# Mutating a minibinder against a Roadblock/LAMTOR2 domain

The starting design was a 94-residue minibinder that lay against a Roadblock/LAMTOR2 domain-containing protein from a Chloroflexota bacterium.

Target sequence: MTSASDLHAGIQRLPGVTGAAVWRVGEIPTGDLGGRGGSIGPGLLSASIGTMEQAVETTGLGQIAEIWFVTQDTQCLALRSGQWQAVVIGGLELDVDNVRDSLTSLLAANDEPGA

Starting binder sequence: SELEELAEQFAKAVGATEAERELVREVVEKVKEEAEEKPEAEVVKIEVESEEKISLSFAFSLMNFIFTLIRLLRGKKGNKRNLTVYLNIVPKSQ

Structure prediction before any mutation:
């Protein structure tokens, strides 16, 4: 059984990641968004994503596969795989395609009943 | 229009600066274009310009607003597709 702390540690080691948070759907996130996160904490971030998912689900648009945004100096990728949701933050050098693949694989490998 | 009214309501709710209000208006126009050109797309790409550095908090609020716009523009089509939204906020020249 992999804890959220172990999963977060794996995510944080991905190349270019300067902050990360991970949580089981509906649970309090584990992690730290780092300096690039500014004043937003992982709790507020996870709640915002949950609001977006609820809006999408209740309107029949489907499910959120991925949120990816780029600002002037920061990239943010949020996605869900199975029971896990995660967000990663990095600078403009972050290889989002690579991180998406690695993050998806990591979350899927830990998507076990009772995990 | 209805979307412009929603943009103003959003801007008031988040206490947007004038630069942020302009960004919100640009987002409305870009999402409208995407919805007209690719109404069934699973990947929605929005690129907008900003003179000011945008906080992560405002970016997430704006992302939530983008999902609201997509919901309104696509309606209840019974589309059970995975949705990816990409938002690129590009600096303007000074």
């Amino acid at each position: 059984m992999t804890s959220a702390s172990d999963l977060h540690a794996g995510i944080q080691r991905l190349p270019g990641v300067t902050g990360a948070a991970v949580w089981r759907v509906g649970e309090i996130p584990t992690g730290d968004l780092g300096g690039r996160g500014g004043s937003i904490g992982p709790g507020l971030l996870s709640a915002s994503i949950g609001t977006m998912e609820q809006a999408v689900e209740t309107t029949g648009l489907g499910q959120i596969a991925e949120i990816w945004f780029v600002t002037q100096d920061t990239q943010c990728l949020a996605l869900r795989s199975g029971q896990w949701q995660a967000v990663v933050i990095g600078g403009l050098e972050l290889d989002v395609d690579n991180v998406r693949d690695s993050l998806t694989s990591l979350l899927a490998a830990n998507d076990e009943p009772g995990a | 229009s209805e979307l412009e009214e929603l943009a103003e309501q959003f801007a008031k709710a988040v206490g947007a600066t004038e630069a942020e209000r302009e960004l919100v208006r640009e987002v409305v126009e870009k999402v409208k274009e995407e919805a007209e050109e690719k109404p069934e797309a699973e990947v929605v790409k929005i690129e907008v310009e900003s003179e000011e550095k945008i906080s992560l908090s405002f970016a997430f609020s704006l992302m939530n607003f983008i999902f609201t716009l997509i919901r309104l523009l696509r309606g209840k089509k019974g589309n059970k597709r995975n949705l990816t939204v990409y938002l690129n906020i590009v600096p303007k020249s000074q």

The binder's second strand ran alongside target residues 63 to 70, making backbone hydrogen bonds through binder L83, V85, L87 and I89. Its third helix laid L56, F60, M63 and F67 across a hydrophobic surface that included target I40, M52, I67 and F69. Loops at either end of the helix reached target Q72 and G62.

All structures and outcomes described here were computed from models of the interface, and none was measured. Each mutant was made from, and compared with, the best design so far, called the template.

## 1. S50A + R71H + Y86K

In the starting binder, S50 on the first strand grazed target Q72, helical R71 rested on target T59, and Y86 on the second strand lay against target W68. Predicted binding was essentially unchanged. All three replacements kept those contacts, although K86 brought a positive charge near target R100. The original side chains seemed dispensable, but the starting design remained the template.

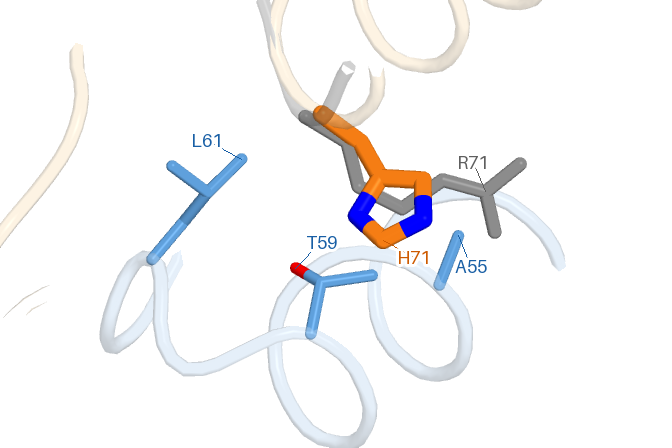
R71H beside target A55, T59 and L61, with the old side chain gray, the new one orange and target residues blue. Dashes in these pictures mark polar contacts in a single prediction; the text follows the consensus of the predictions, so the two can differ.

## 2. A59V + F67W + Y86L

On the binder's helix, A59 touched target F69, while F67 nestled among target M52, V56, I64 and I67. Strand residue Y86 met target W68. Predicted affinity decreased. V59 and L86 kept their partners, but W67 lost target M52 and I67, and binder M63 also parted from M52. The larger indole may have fitted poorly, though its effect was not isolated.

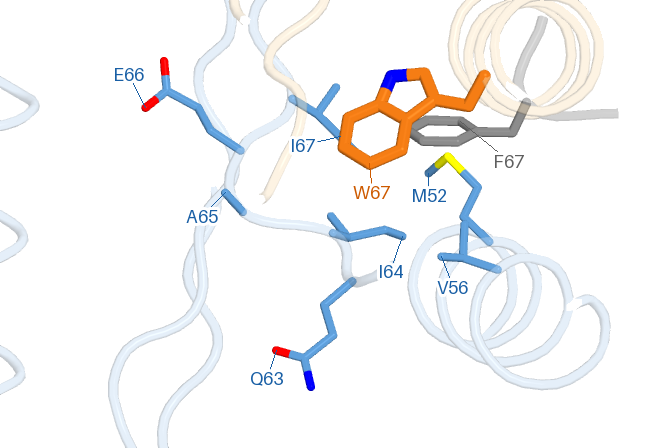
F67W among target M52, V56, I64 and I67.

## 3. K80M + N88D

Both binder positions were peripheral: loop residue K80 brushed target G60 and G62, and strand residue N88 skimmed target V70. The mutations left predicted binding about the same. The new side chains also made only glancing contact, and losses elsewhere, including a backbone hydrogen bond from binder R81 to target Q63, apparently cost little.

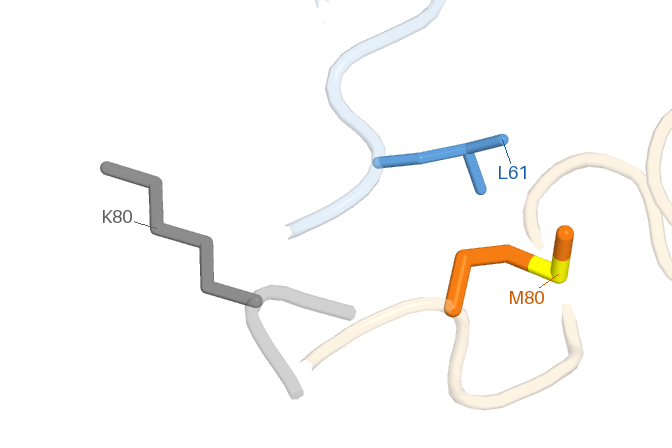
K80M near target L61, with the old binder overlaid on the new pose.

## 4. K53P + S57E + R71A

Binder loop residue K53 formed a salt bridge with target D73. On the helix, S57 lightly touched target I40 and R71 leaned on target T59. Predicted binding improved, and this mutant became the template.

P53 gave up the salt bridge, E57 lay near target S39, I40 and L44, and A71 still reached T59. New hydrogen bonds joined binder N64 and R81 to the backbone of target S48 and L61, respectively. The binder may have seated more favorably, but no single mutation could be credited.

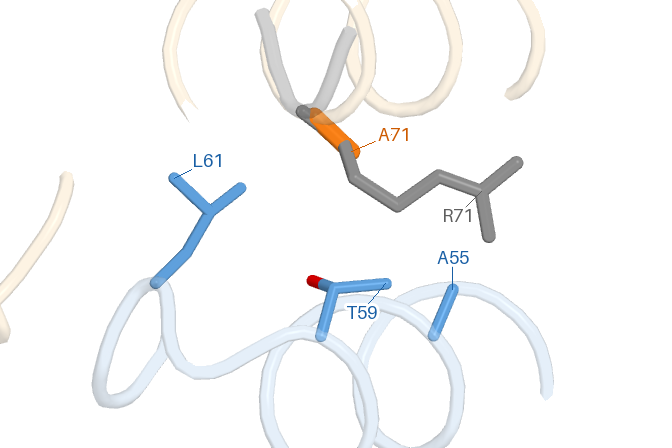
R71A facing target A55, T59 and L61.

## 5. R74K + S93K

Near the end of the binder's helix, R74 lay against target L61, whereas S93 in the tail had no lasting contact. Predicted affinity increased, so both mutations were carried forward. K74 only grazed L61 and K93 remained free, but binder L83 gained contact with target V56 and L61 and a backbone hydrogen bond to target E66. The benefit may therefore have come indirectly, through a closer fit of the strand.

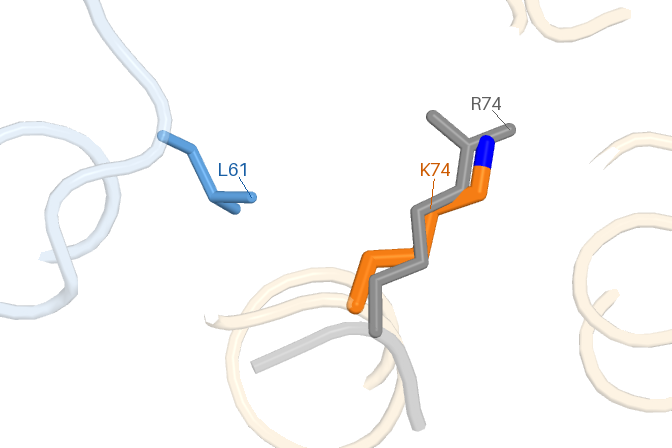
R74K beside target L61.

## 6. L56P + N79I + Y86W

Helical L56 contacted target G37, I40, F69 and I89, loop residue N79 brushed target G60 and L61, and Y86 rested on target W68. There was no appreciable change in predicted binding. P56 touched only target R36 and G37, I79 had no stable partner, and W86 kept W68 while adding a hydrogen bond to target E66. Gains and losses may have offset one another.

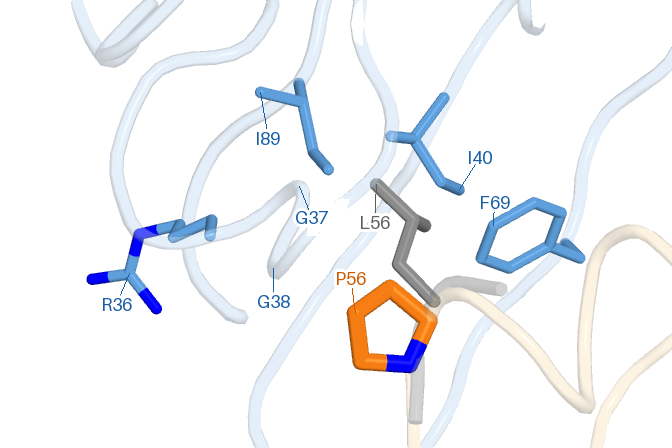
L56P near target R36, G37, I40, F69 and I89.

## 7. I54V + F67P + V85I

Binder I54 bonded through its backbone to target Q72, as V85 did to target E66 and W68. F67 filled the space between target M52, V56, I64 and I67. Predicted binding was reduced. V54 and I85 preserved the backbone bonds, but P67 retained only M52. Proline was the likeliest cause, since it offers little hydrophobic surface and lacks the amide hydrogen that a helix uses.

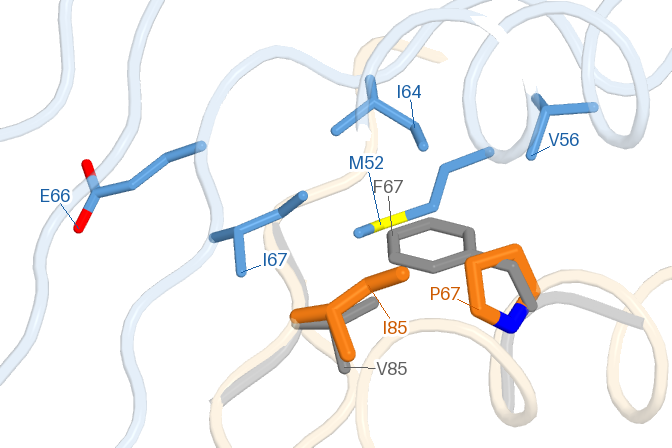
F67P + V85I with target M52, V56, I64, E66 and I67.

## 8. K80M + R81D + T84H

In the binder's loop, K80 touched target G62 and R81 made backbone bonds to target L61 and Q63. Strand residue T84 met target E66. This combination lowered predicted affinity. M80 took over the backbone bonds, leaving D81 scarcely in contact, and H84 added target A65, while binder L83 lost target L61. The rearranged loop may have guided the strand onto the target less well.

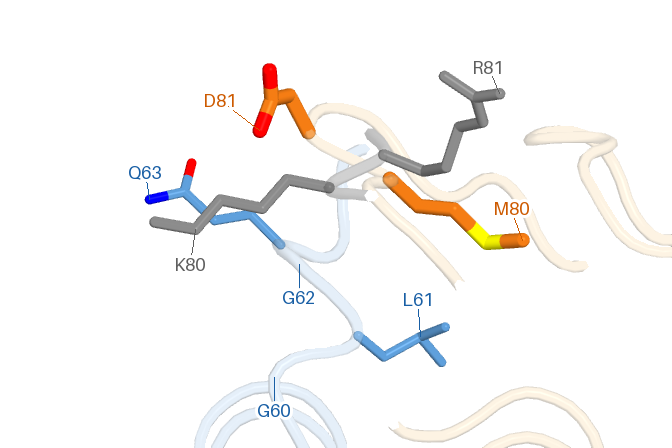
K80M + R81D along target G60, L61, G62 and Q63.

## 9. I54Q + K76N + L83Y

Binder I54 was hydrogen-bonded to target Q72, K76 skirted target T59 to L61, and strand residue L83 sat against target V56 and L61. The mutant was predicted to bind more weakly. Q54 lost the Q72 bond, and Y83 kept its backbone pairing but lost V56, perhaps because tyrosine was too bulky there. A new backbone bond from N76 to target T59 apparently did not compensate.

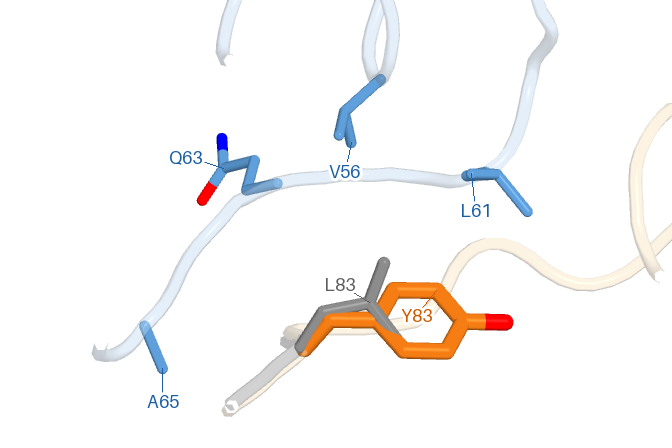
L83Y among target V56, L61, Q63 and A65.

## 10. F60I + K76R + L87A

Helical F60 reached target I40, L45, F69 and C76, and K76 lay loosely by target T59 to L61. Binder L87 paired with target W68 and V70 while its side chain touched F69. Predicted affinity decreased sharply.

The binder shifted. I60 kept only L45 and F69, R76 made no steady contact, and A87 paired with target E66 and W68, indicating that the strand had slipped. Shrinking two side chains around target F69 probably removed packing that held the binder in register.

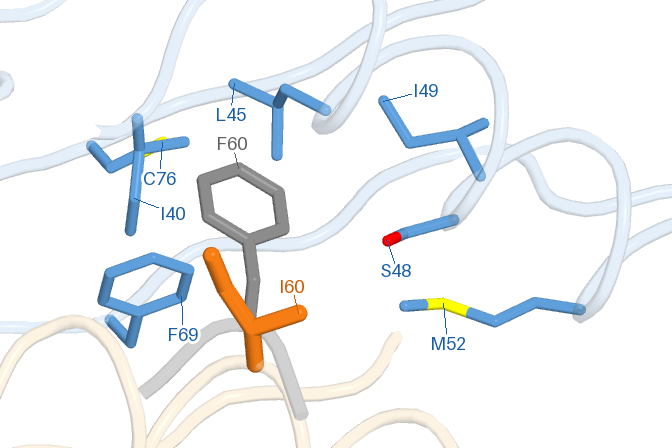
F60I amid target I40, L45, M52, F69 and C76.

## 11. E57R + P91L

In the template, helical E57 made a hydrogen bond to target S39, and P91, at the end of the strand, touched target Q72. Predicted binding stayed much as it was. R57 also bonded to S39 and added contact with target I40, while L91 kept Q72. The tolerated charge reversal suggested that position 57 had no strong electrostatic preference.

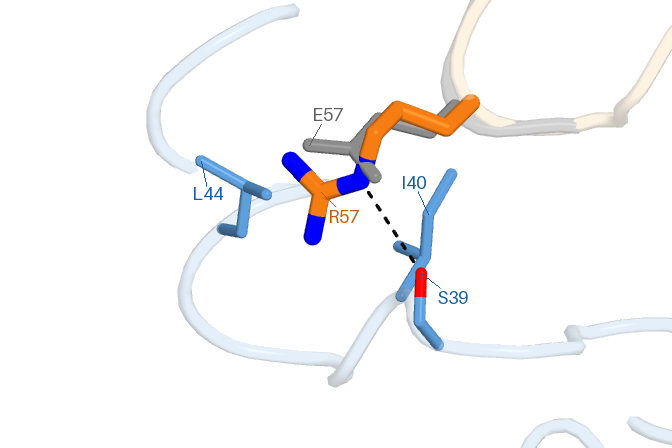
E57R beside target S39, I40 and L44.

## 12. I54V + A59V + K74F

Binder I54 bonded to target Q72 from its loop, while on the helix A59 touched target F69 and K74 just reached target L61. Predicted binding improved, and all three mutations entered the template.

V54 kept its bond and added target T71, V59 stayed on F69, and F74 settled against L61. Added nonpolar contact plausibly helped, as a phenyl ring suits leucine better than a charged side chain does. I54V and A59V had each appeared in a mutant with reduced predicted binding, which strengthened suspicion of the F67 mutations that had accompanied them.

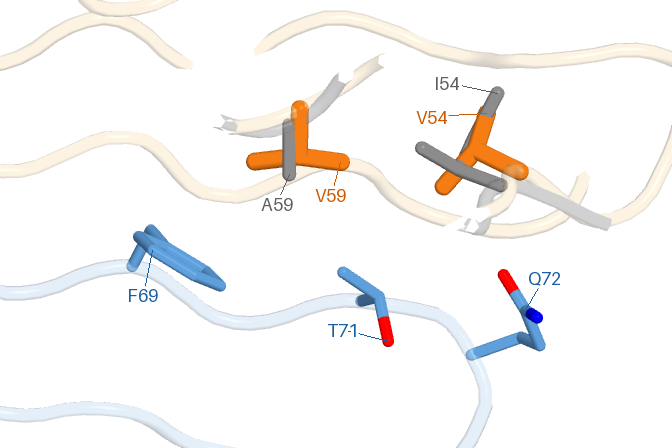
I54V + A59V near target F69, T71 and Q72.

## 13. N64Y + F67Q

On the helix, N64 hydrogen-bonded to target S48 and touched target M52, while F67 spanned target M52, V56, I64 and I67. A decrease in predicted affinity followed. Y64 merely skimmed the surface. Q67 bonded to the S48 backbone but lost V56 and I67, and binder M63 lost M52. One polar bond probably could not replace the burial of an aromatic ring.

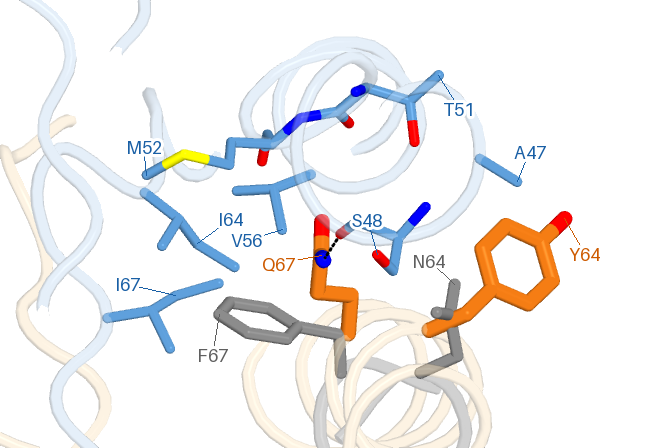
N64Y + F67Q with target S48, T51, M52, V56, I64 and I67.

## 14. N82D + I89Y

On the binder's strand, N82 formed a hydrogen bond with target Q63, and I89 paired with the backbone of target V70. Predicted binding was greatly reduced. Yet both bonds survived, and Y89 added contact with target T71 and Q72. The contacts did not explain the loss, and neither mutation was tested alone.

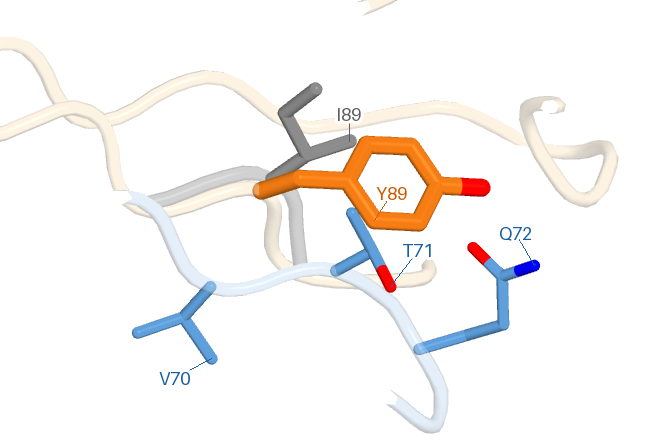
I89Y beside target V70, T71 and Q72.

## 15. E57L + K80V

Binder E57 hydrogen-bonded to both the side chain and the backbone of target S39, and K80 rested on target G62. Predicted affinity held roughly level. L57 could not make those bonds, and V80 only brushed target L61 and G62. The bonds to S39 thus seemed to contribute little, perhaps because water can satisfy the same groups.

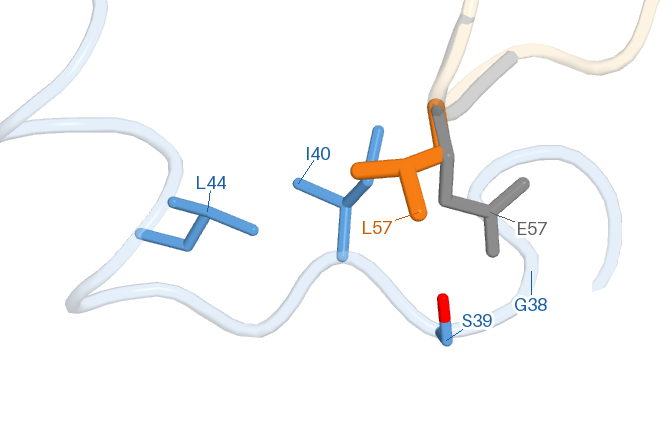
E57L near target G38, S39, I40 and L44.

## 16. N82I + Y86M + P91A

Along the binder's strand, N82 bonded to target Q63, Y86 lay on target W68, and P91 met target Q72. Together the mutations reduced predicted binding. I82 exchanged its bond for contact with target A65, M86 kept W68, and A91 lost its partner. Binder M63 also withdrew from target I67 and F69, so several small losses may have accumulated.

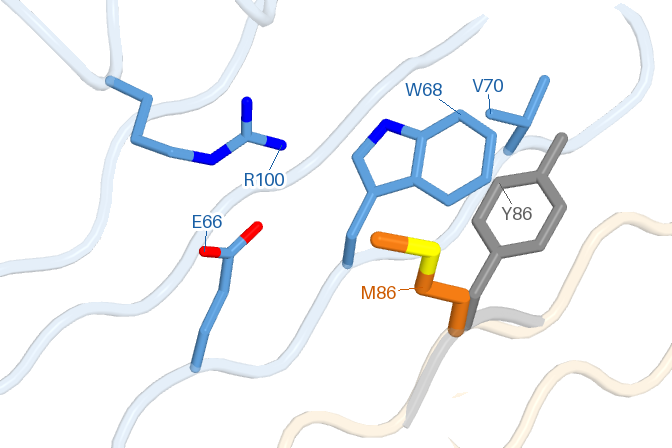
Y86M with target E66, W68, V70 and R100.

## 17. P53K + V85R

Loop residue P53 touched target Q72, and V85, in the middle of the binder's strand, paired with target E66 and W68. Predicted affinity fell steeply. K53 and R85 formed salt bridges with target D73 and E66, respectively, but R85 lost the backbone pairing and approached the like charge of target R100. Because the starting design had accommodated K53, disruption of the strand by arginine was the more likely cause.

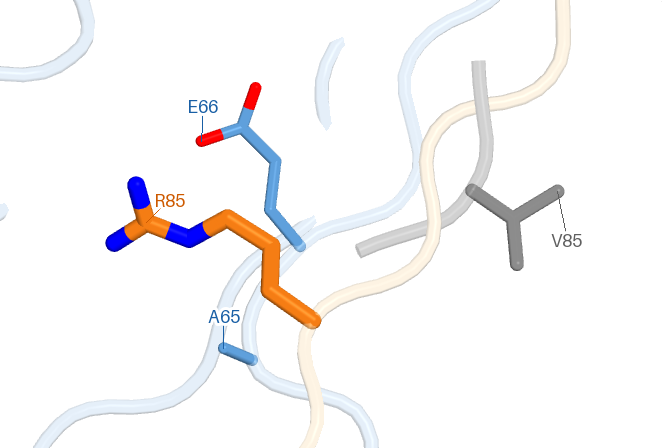
V85R near target A65 and E66, with the old binder overlaid on the new pose.

## 18. L56Y + K76I + T84D

Helical L56 fitted among target G37, I40, F69 and I89, K76 had no steady partner, and T84 touched target E66. The result was a large reduction in predicted binding.

The binder moved, with Y56 now reaching target L45, T71 and C76, and binder V54 bonding to target V70 instead of Q72. D84 bonded to target Q63, and I76 stayed clear. The larger ring may have displaced the binder, although an aspartate introduced beside target E66 could also have contributed.

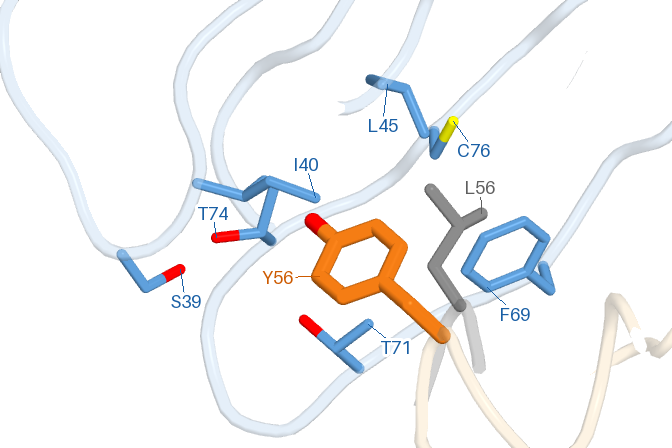
L56Y among target I40, L45, F69, T71 and C76, with the old binder overlaid on the new pose.

## 19. E57S + T84H + Y86D

Binder E57 bonded to target S39, while T84 and Y86 lay against target E66 and W68, respectively. Predicted binding was effectively unchanged. S57 lost the hydrogen bonds, H84 added target A65, and D86 stayed on W68 despite the nearby negative charge of E66. Positions 57 and 86 again appeared permissive.

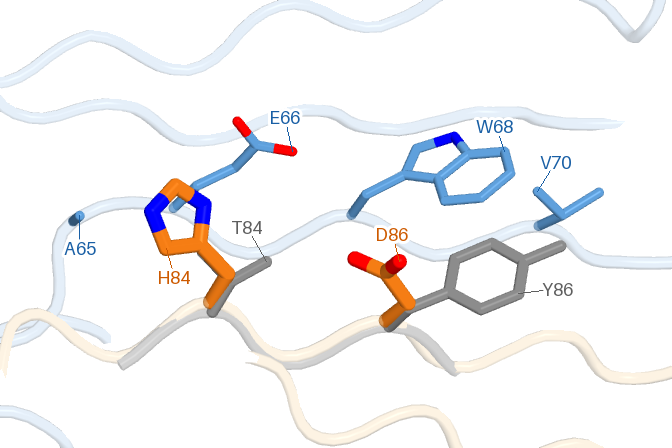
T84H + Y86D along target A65, E66, W68 and V70.

## The final design and what the target favored

Mutant 12 was the best design overall. Relative to the start it carried K53P + I54V + S57E + A59V + R71A + R74F + S93K, and its predicted binding was greatly improved.

Final binder sequence: SELEELAEQFAKAVGATEAERELVREVVEKVKEEAEEKPEAEVVKIEVESEEPVSLEFVFSLMNFIFTLIALLFGKKGNKRNLTVYLNIVPKKQ

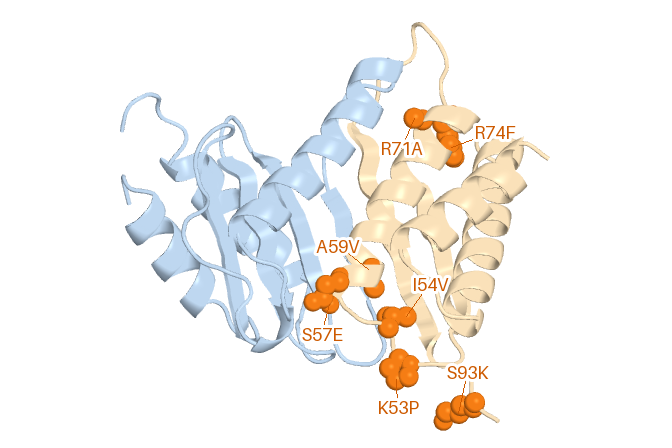
The final complex, with the target pale blue, the binder pale orange and side chains that differ from the start as orange spheres.

The predictions favored a binder strand paired in register with target residues 63 to 70, with aliphatic side chains at binder positions 83, 85, 87 and 89. They also favored a hydrophobic helix face, with L56, F60 and M63 around target F69, and phenylalanine at position 67 against target M52, V56, I64 and I67. At the binder's margins, V54, V59, A71 and F74 accompanied predicted gains, whereas positions 57 and 86 accepted varied chemistry.

Since mutations always came in groups, the changes to avoid were inferred: replacing binder F67, shrinking F60 and L87 together, placing arginine at 85, or introducing tyrosine at 56, 83 or 89. In these models, new salt bridges and hydrogen bonds did not make up for a displaced strand or the loss of central hydrophobic packing.